Q: What is the target, and where is its site?

A: It is a tetratricopeptide repeat protein from Actinomycetes, possibly one domain of it. The site spans its last two helices and the loop between them.

Q: Here is the target: MPLLKKVLTDRVRLLGDEHPDTLTSRANLAAAYWQAGRTNDAIPLLKKVLTDRVRLLGDEHPNTLTSRANLAAAYWQAGRTNDAITLLKKVLTDRVRLLGDEHPDTVAAARVLGVWRAAA

And the starting binder, a nanobody: QVQLVESGGGLVQAGGSLRLSCAASRSTFRVYLWGWYRQAPGKQRELVADILSSGSTNYADSVKGRFTIARDNAKNTAYLQMNSLKPEDTAVYYCNADNLREINGNLWGQGTQVTVSS

Predicted starting complex, target first:
Amino acid sequence: MPLLKKVLTDRVRLLGDEHPDTLTSRANLAAAYWQAGRTNDAIPLLKKVLTDRVRLLGDEHPNTLTSRANLAAAYWQAGRTNDAITLLKKVLTDRVRLLGDEHPDTVAAARVLGVWRAAA
Amino acid sequence: QVQLVESGGGLVQAGGSLRLSCAASRSTFRVYLWGWYRQAPGKQRELVADILSSGSTNYADSVKGRFTIARDNAKNTAYLQMNSLKPEDTAVYYCNADNLREINGNLWGQGTQVTVSS
Repeated sequence: MPLLKKVLTDRVRLLGDEHPDTLTSRANLAAAYWQAGRTNDAIPLLKKVLTDRVRLLGDEHPNTLTSRANLAAAYWQAGRTNDAITLLKKVLTDRVRLLGDEHPDTVAAARVLGVWRAAA
Repeated sequence: QVQLVESGGGLVQAGGSLRLSCAASRSTFRVYLWGWYRQAPGKQRELVADILSSGSTNYADSVKGRFTIARDNAKNTAYLQMNSLKPEDTAVYYCNADNLREINGNLWGQGTQVTVSS
């Protein structure tokens, strides 16, 4: 984790806050927090990545949808079930339109949404 | 206002069959994702089956081979055919409909009781 924080800090300084490599470094640090069970440390980083990708790539870009799904999963783990369901529904809606009903990513999102709605 | 109207529940002996129906009250409310859920007393609600507009289906392991979900898009209706019923299928069954286009496009039915006697 210390190396990932340093890479992010250096990339912000050298490349800027919104450079694609900086966004990747921020996502990697968030993943490391998540893997360590530090979900509440991961969430602010995931929100920043999502916000920047929406602005730079658009709301329906595949990388934006991935960022939204990752944030939804983090919200679910943190017990923020309504926030998680809202984000996953958006992901499902966009994947249906972009990839179609039979695409594995669309089917997976629908299955997770059903499981979360049952448990919520 | 769009409402879901559920029907088809009741009391049945083990090994019997029931067919649940759920209709959206307005044809202009286009349902993309139908789901059937159930909740037995003292248990957590569970997803039983769902179906996408393409006809792609998913089933809980406990009902595979016994239950079939179907949809009739012209009637804006979903069905759950429940065969080979067991006492553990006893629950309140809820339909869920989502048009995936609106924040308020996710609707739940009021629930219908299914009771399977031994």

How should I read the trials?

A: All structures and outcomes are computed predictions, not measurements. Each trial mutates the baseline, the best binder so far. Numbering is sequential along each chain, not an antibody scheme.

Q: True or false: Y32M with D98L would cost some binding.

A: True, predicted binding falls sharply, with no reliable pose. The binder gives up Tyr32's hydrogen bond to target Asp101 and Asp98's salt bridges to target Lys89 and Arg117. Either loss could be responsible.

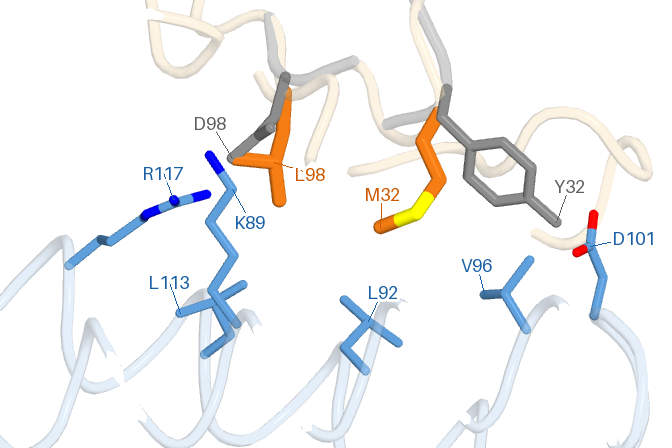
Y32M and D98L overlaid on the earlier pose near target Lys89, Asp101 and Arg117, with old side chains gray, new ones orange and target residues blue. Dashes in these pictures mark polar contacts in a single prediction; the text goes by what most predictions agree on, which may be fewer bonds.

Q: Is the binder worse after G105S?

A: No, it is predicted to bind better, and G105S stays. In CDR3, glycine only grazes target Lys89, whereas serine hydrogen-bonds to it. That may outweigh a lost bond between binder Ser53 and target Asp101.

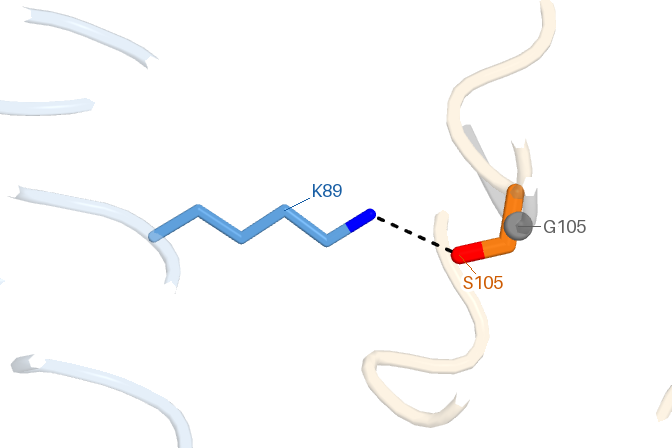
G105S beside target Lys89.

Q: How does D50Q change affinity?

A: It probably lowers it greatly, as no dependable pose is predicted. CDR2's Asp50 only brushes target Ala110 in this baseline, so its contacts don't explain the drop.

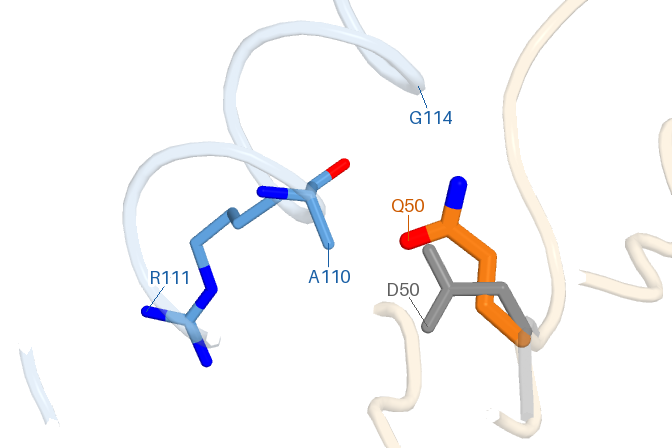
D50Q overlaid on the earlier pose near target Ala110, Arg111 and Gly114.

Q: Is N106D bad news for binding?

A: No, the prediction is good news, and N106D is kept. This CDR3 position already rests against target Arg117. Aspartate keeps the shape and adds a negative charge, forming a salt bridge that likely explains the gain.

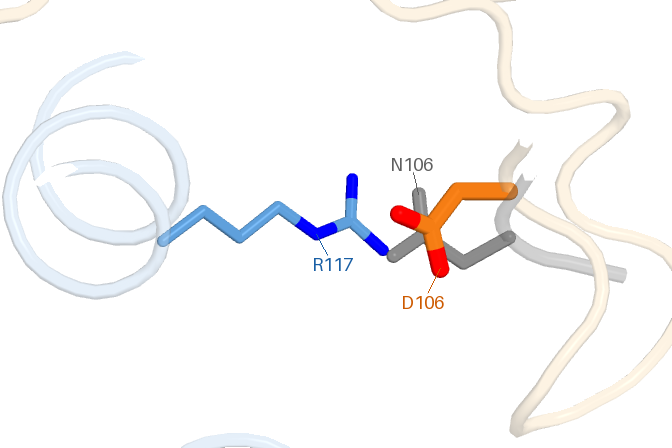
N106D beside target Arg117.

Q: True or false: Y32D with I103R would outperform the baseline.

A: False, it is expected to underperform. In CDR1, Asp32 loses tyrosine's hold on target Val96 and Asp101. In CDR3, Arg103 loses isoleucine's packing against target Thr86 and its backbone bond to target Lys89. The effects can't be separated.

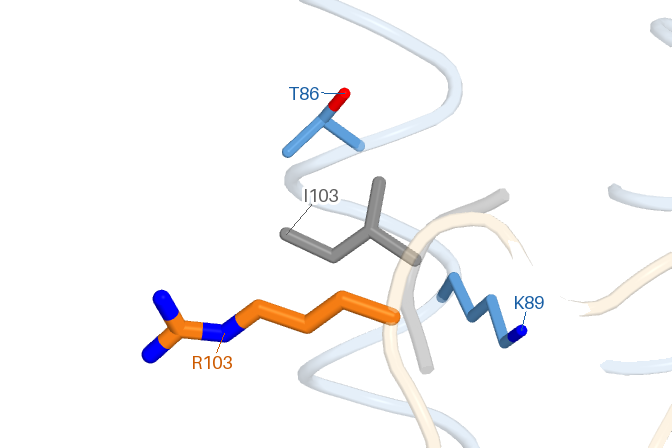
I103R near target Thr86 and Lys89.

Q: Does L100F make a worse binder?

A: Yes, far worse in the model. CDR3's Leu100 touches target Lys89 and Leu92, and phenylalanine also reaches target Val96 and Leu113. But binder Tyr32 loses its hydrogen bond to target Asp101, suggesting that the ring displaces its neighbors.

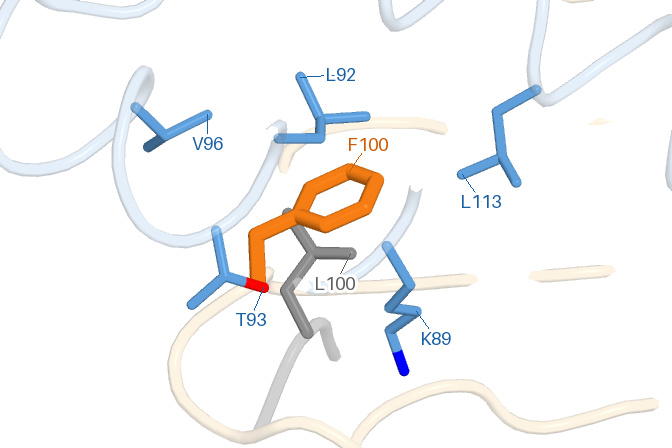
L100F among target Lys89, Leu92, Val96 and Leu113.

Q: What do Y59K and D106Y do to affinity?

A: Predicted affinity plunges, and the pose is uncertain. Binder Tyr59 has a backbone bond to target Arg111, and binder Asp106 a salt bridge to target Arg117. Tyrosine cannot replace that bridge, though either mutation may contribute.

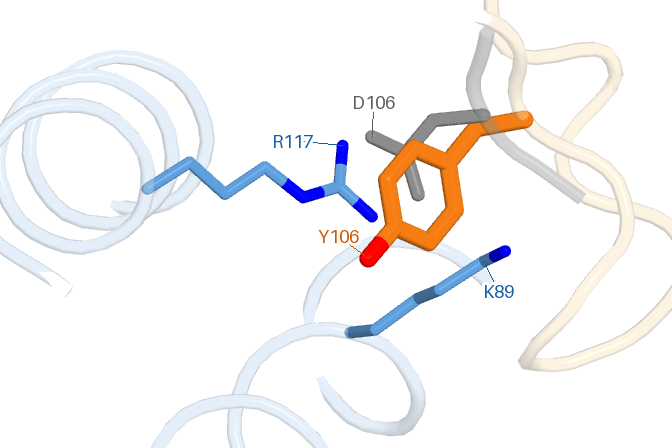
D106Y near target Lys89 and Arg117.

Q: Is Y32R with D106E bad news?

A: Yes, computed binding weakens. Binder Arg32 trades tyrosine's hydrogen bond for a salt bridge to target Asp101, and binder Glu106 retains the bridge to target Arg117. However, binder Ser54 loses a hydrogen bond to target Asp101, so the longer side chains may fit less well.

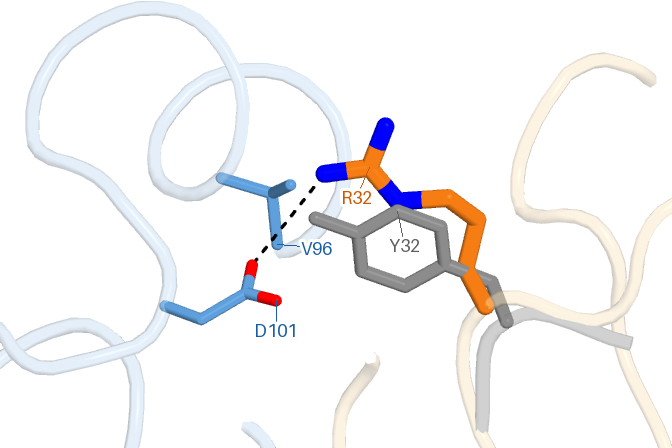
Y32R beside target Val96 and Asp101.

Q: True or false: S54E with D106F would beat the baseline.

A: False, it is predicted to fall far behind, without a trustworthy pose. CDR2's Ser54 hydrogen-bonds to target Asp101, which glutamate would plausibly repel, while phenylalanine removes the charge paired with target Arg117.

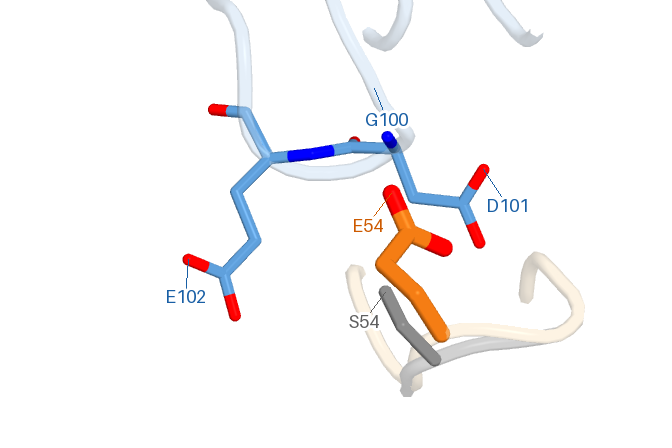
S54E overlaid on the earlier pose near target Asp101 and Glu102.

Q: True or false: L52W would sacrifice binding.

A: True, the predicted loss is large. CDR2's Leu52 nestles against target Asp101, Val107 and Ala110. Tryptophan yields no convincing pose, perhaps because it is too bulky.

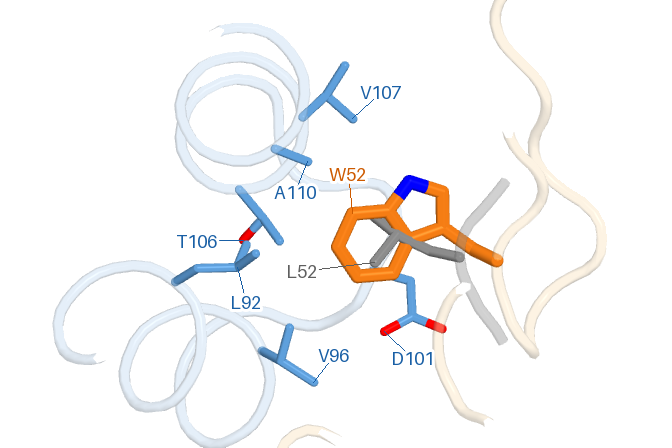
L52W among target Asp101, Val107 and Ala110.

Q: Is the binder worse after L33D?

A: Yes, it is expected to bind much worse. CDR1's Leu33 lightly touches target Leu92, Ala110, Leu113 and Arg117. Aspartate grazes only the alanine, and binder Tyr32 loses its contacts. A charge probably suits this largely nonpolar patch poorly.

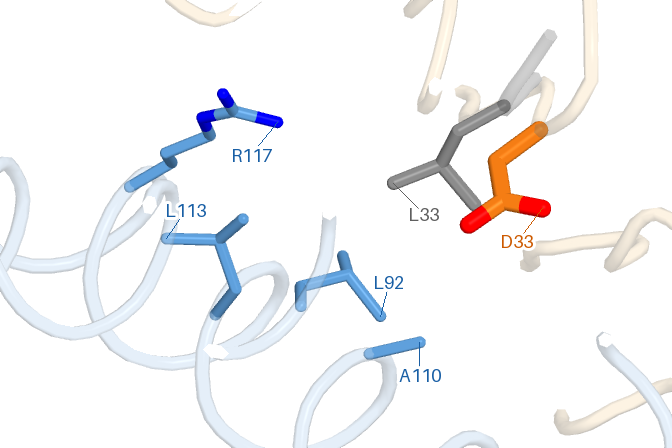
L33D near target Leu92, Ala110, Leu113 and Arg117.

Q: How do N58T and D106N change affinity?

A: They are predicted to lower it. CDR2's Thr58 still lies against target Arg111 but loses asparagine's bond to the backbone of target Val107. Binder Asn106 offers target Arg117 a hydrogen bond instead of a salt bridge, probably undoing the earlier gain.

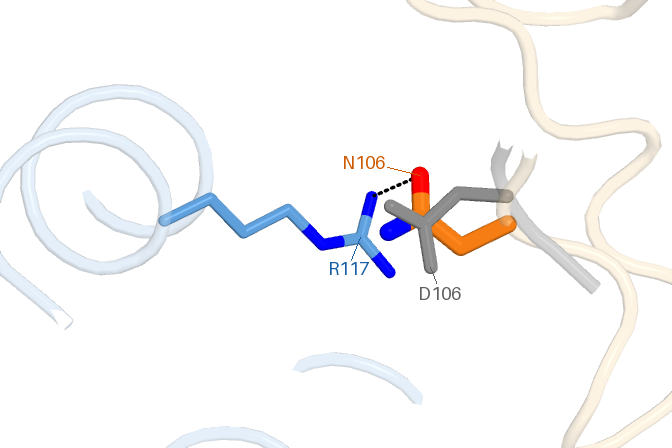
D106N beside target Arg117.

Q: Is S56T bad news?

A: Neither good nor bad in the prediction, so the baseline stands. CDR2's Ser56 hydrogen-bonds to the backbone of target Asp101, whereas threonine merely skims target Asp101, Glu102 and Val107. That bond appears dispensable.

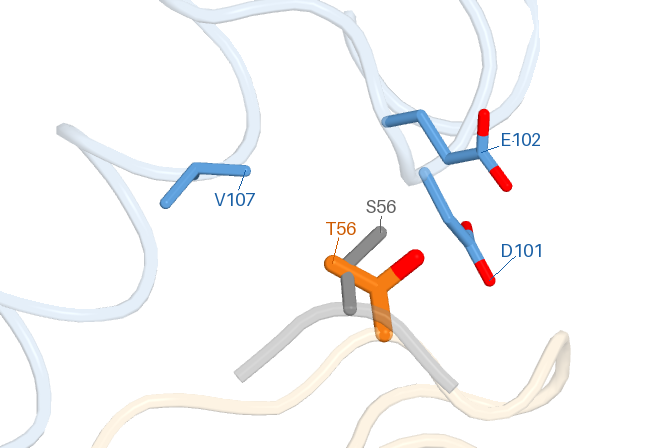
S56T near target Asp101, Glu102 and Val107.

Q: True or false: D98E would outperform the baseline.

A: False, modelled binding is far weaker. Either acid at this CDR3 position bridges target Lys89 and Arg117, but with glutamate, binder Leu52 loses its packing against target Asp101, and binder Ser53 and Ser54 lose their backbone bonds to it. The extra length may shift CDR2, at a cost its new contacts don't repay.

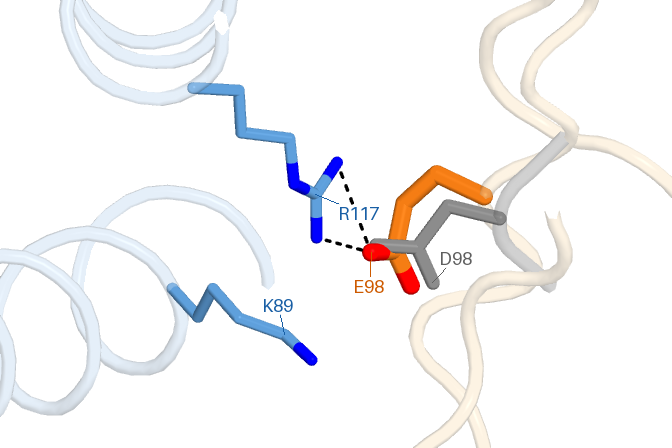
D98E beside target Lys89 and Arg117.

Q: True or false: S53K with I103R would cost binding.

A: False, predicted binding improves, and both are carried forward. Binder Lys53 keeps serine's backbone bond to target Asp101, while binder Arg103 loses isoleucine's contacts and makes no lasting ones. The contacts don't explain the gain, and neither mutation can take sole credit.

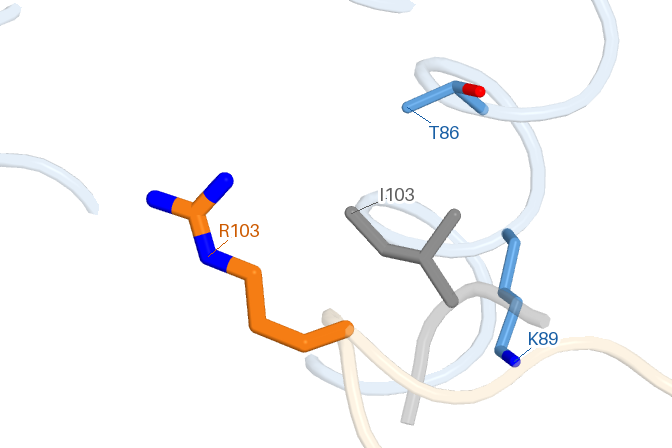
I103R near target Thr86 and Lys89.

Q: Do K53Y and N58R make a worse binder?

A: Yes, it is predicted to bind worse. Binder Tyr53 preserves the backbone bond to target Asp101. Binder Arg58 adds bonds to the backbone of target Ala110 and Arg111, but puts a positive charge beside that arginine, which may offset them.

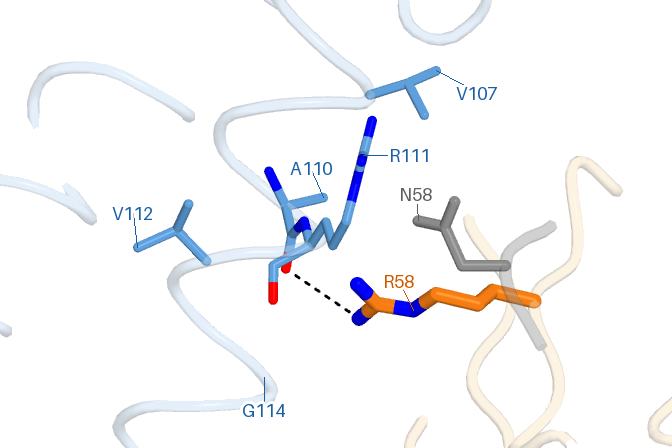
N58R near target Ala110 and Arg111.

Q: How do D50Q and S56T together change affinity?

A: Computed affinity rises, and both stay. Where aspartate makes only faint contact, binder Gln50 hydrogen-bonds to the backbone of target Ala110 and Arg111. Binder Thr56 gives up serine's hydrogen bond but rests against target Asp101 and Glu102. Neither helps alone on earlier baselines, so the benefit seems to depend on their pairing or on intervening mutations.

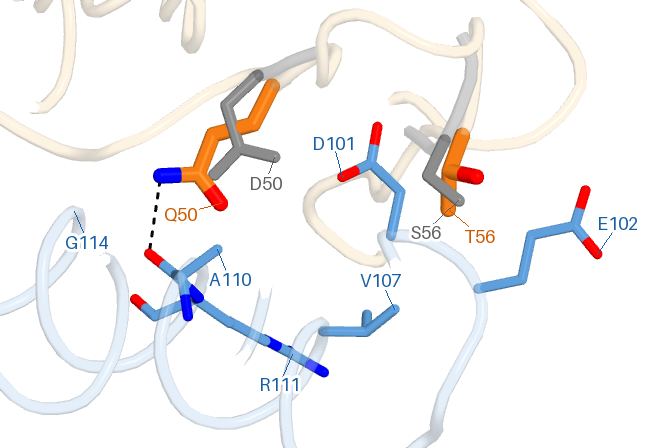
D50Q and S56T near target Asp101, Glu102, Ala110 and Arg111.

Q: Is E102D bad news?

A: No, predicted binding is about the same, and the baseline stands. CDR3's Glu102 forms a salt bridge with target Lys90 but sits near target Asp94. Aspartate sheds both attraction and repulsion, which may cancel, and makes a backbone bond to target Lys89.

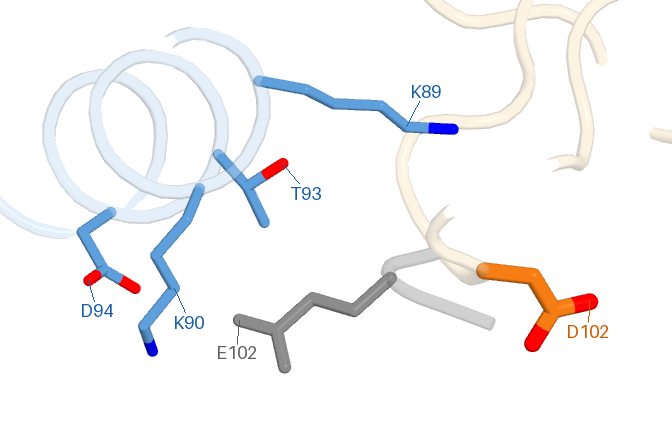
E102D near target Lys89, Lys90 and Asp94.

Q: Which design is best overall?

A: The one carrying D50Q, S53K, S56T, I103R, G105S and N106D, predicted to bind far better than the start, with a confidently modelled interface: QVQLVESGGGLVQAGGSLRLSCAASRSTFRVYLWGWYRQAPGKQRELVAQILKSGTTNYADSVKGRFTIARDNAKNTAYLQMNSLKPEDTAVYYCNADNLRERNSDLWGQGTQVTVSS

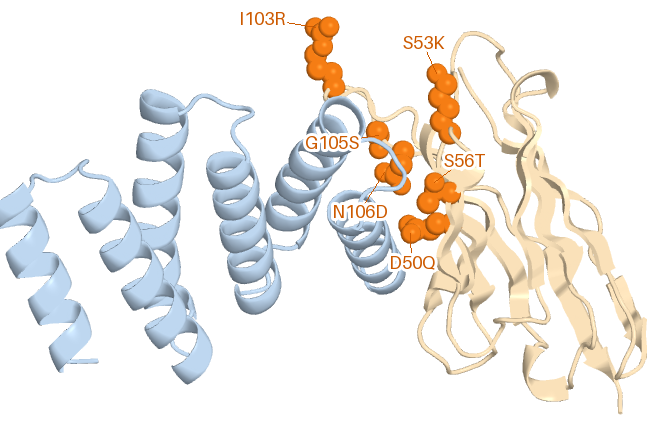
The final complex, with the target pale blue, the binder pale orange and side chains changed from the start as orange spheres.

Q: What does this target want from a binder?

A: The predictions favor short acids in CDR3: Asp98 between target Lys89 and Arg117, and binder Asp106 against that same arginine. Around target Asp101, they favor binder Tyr32 and Ser54 as hydrogen-bond donors, with Leu52 packing alongside. The binder's Leu33 and Leu100 suit the nonpolar helix faces, its framework Tyr37, Arg45 and Leu47 cover the end of the last helix, and its Gln50 reaches the target backbone, though it is favored only in the later combination.

They disfavor bulky rings at binder positions 52 and 100, an acid at 33, a longer acid at 98 and, probably, losing the charge at 106. An added contact seems worth little if it loosens the grip on target Asp101.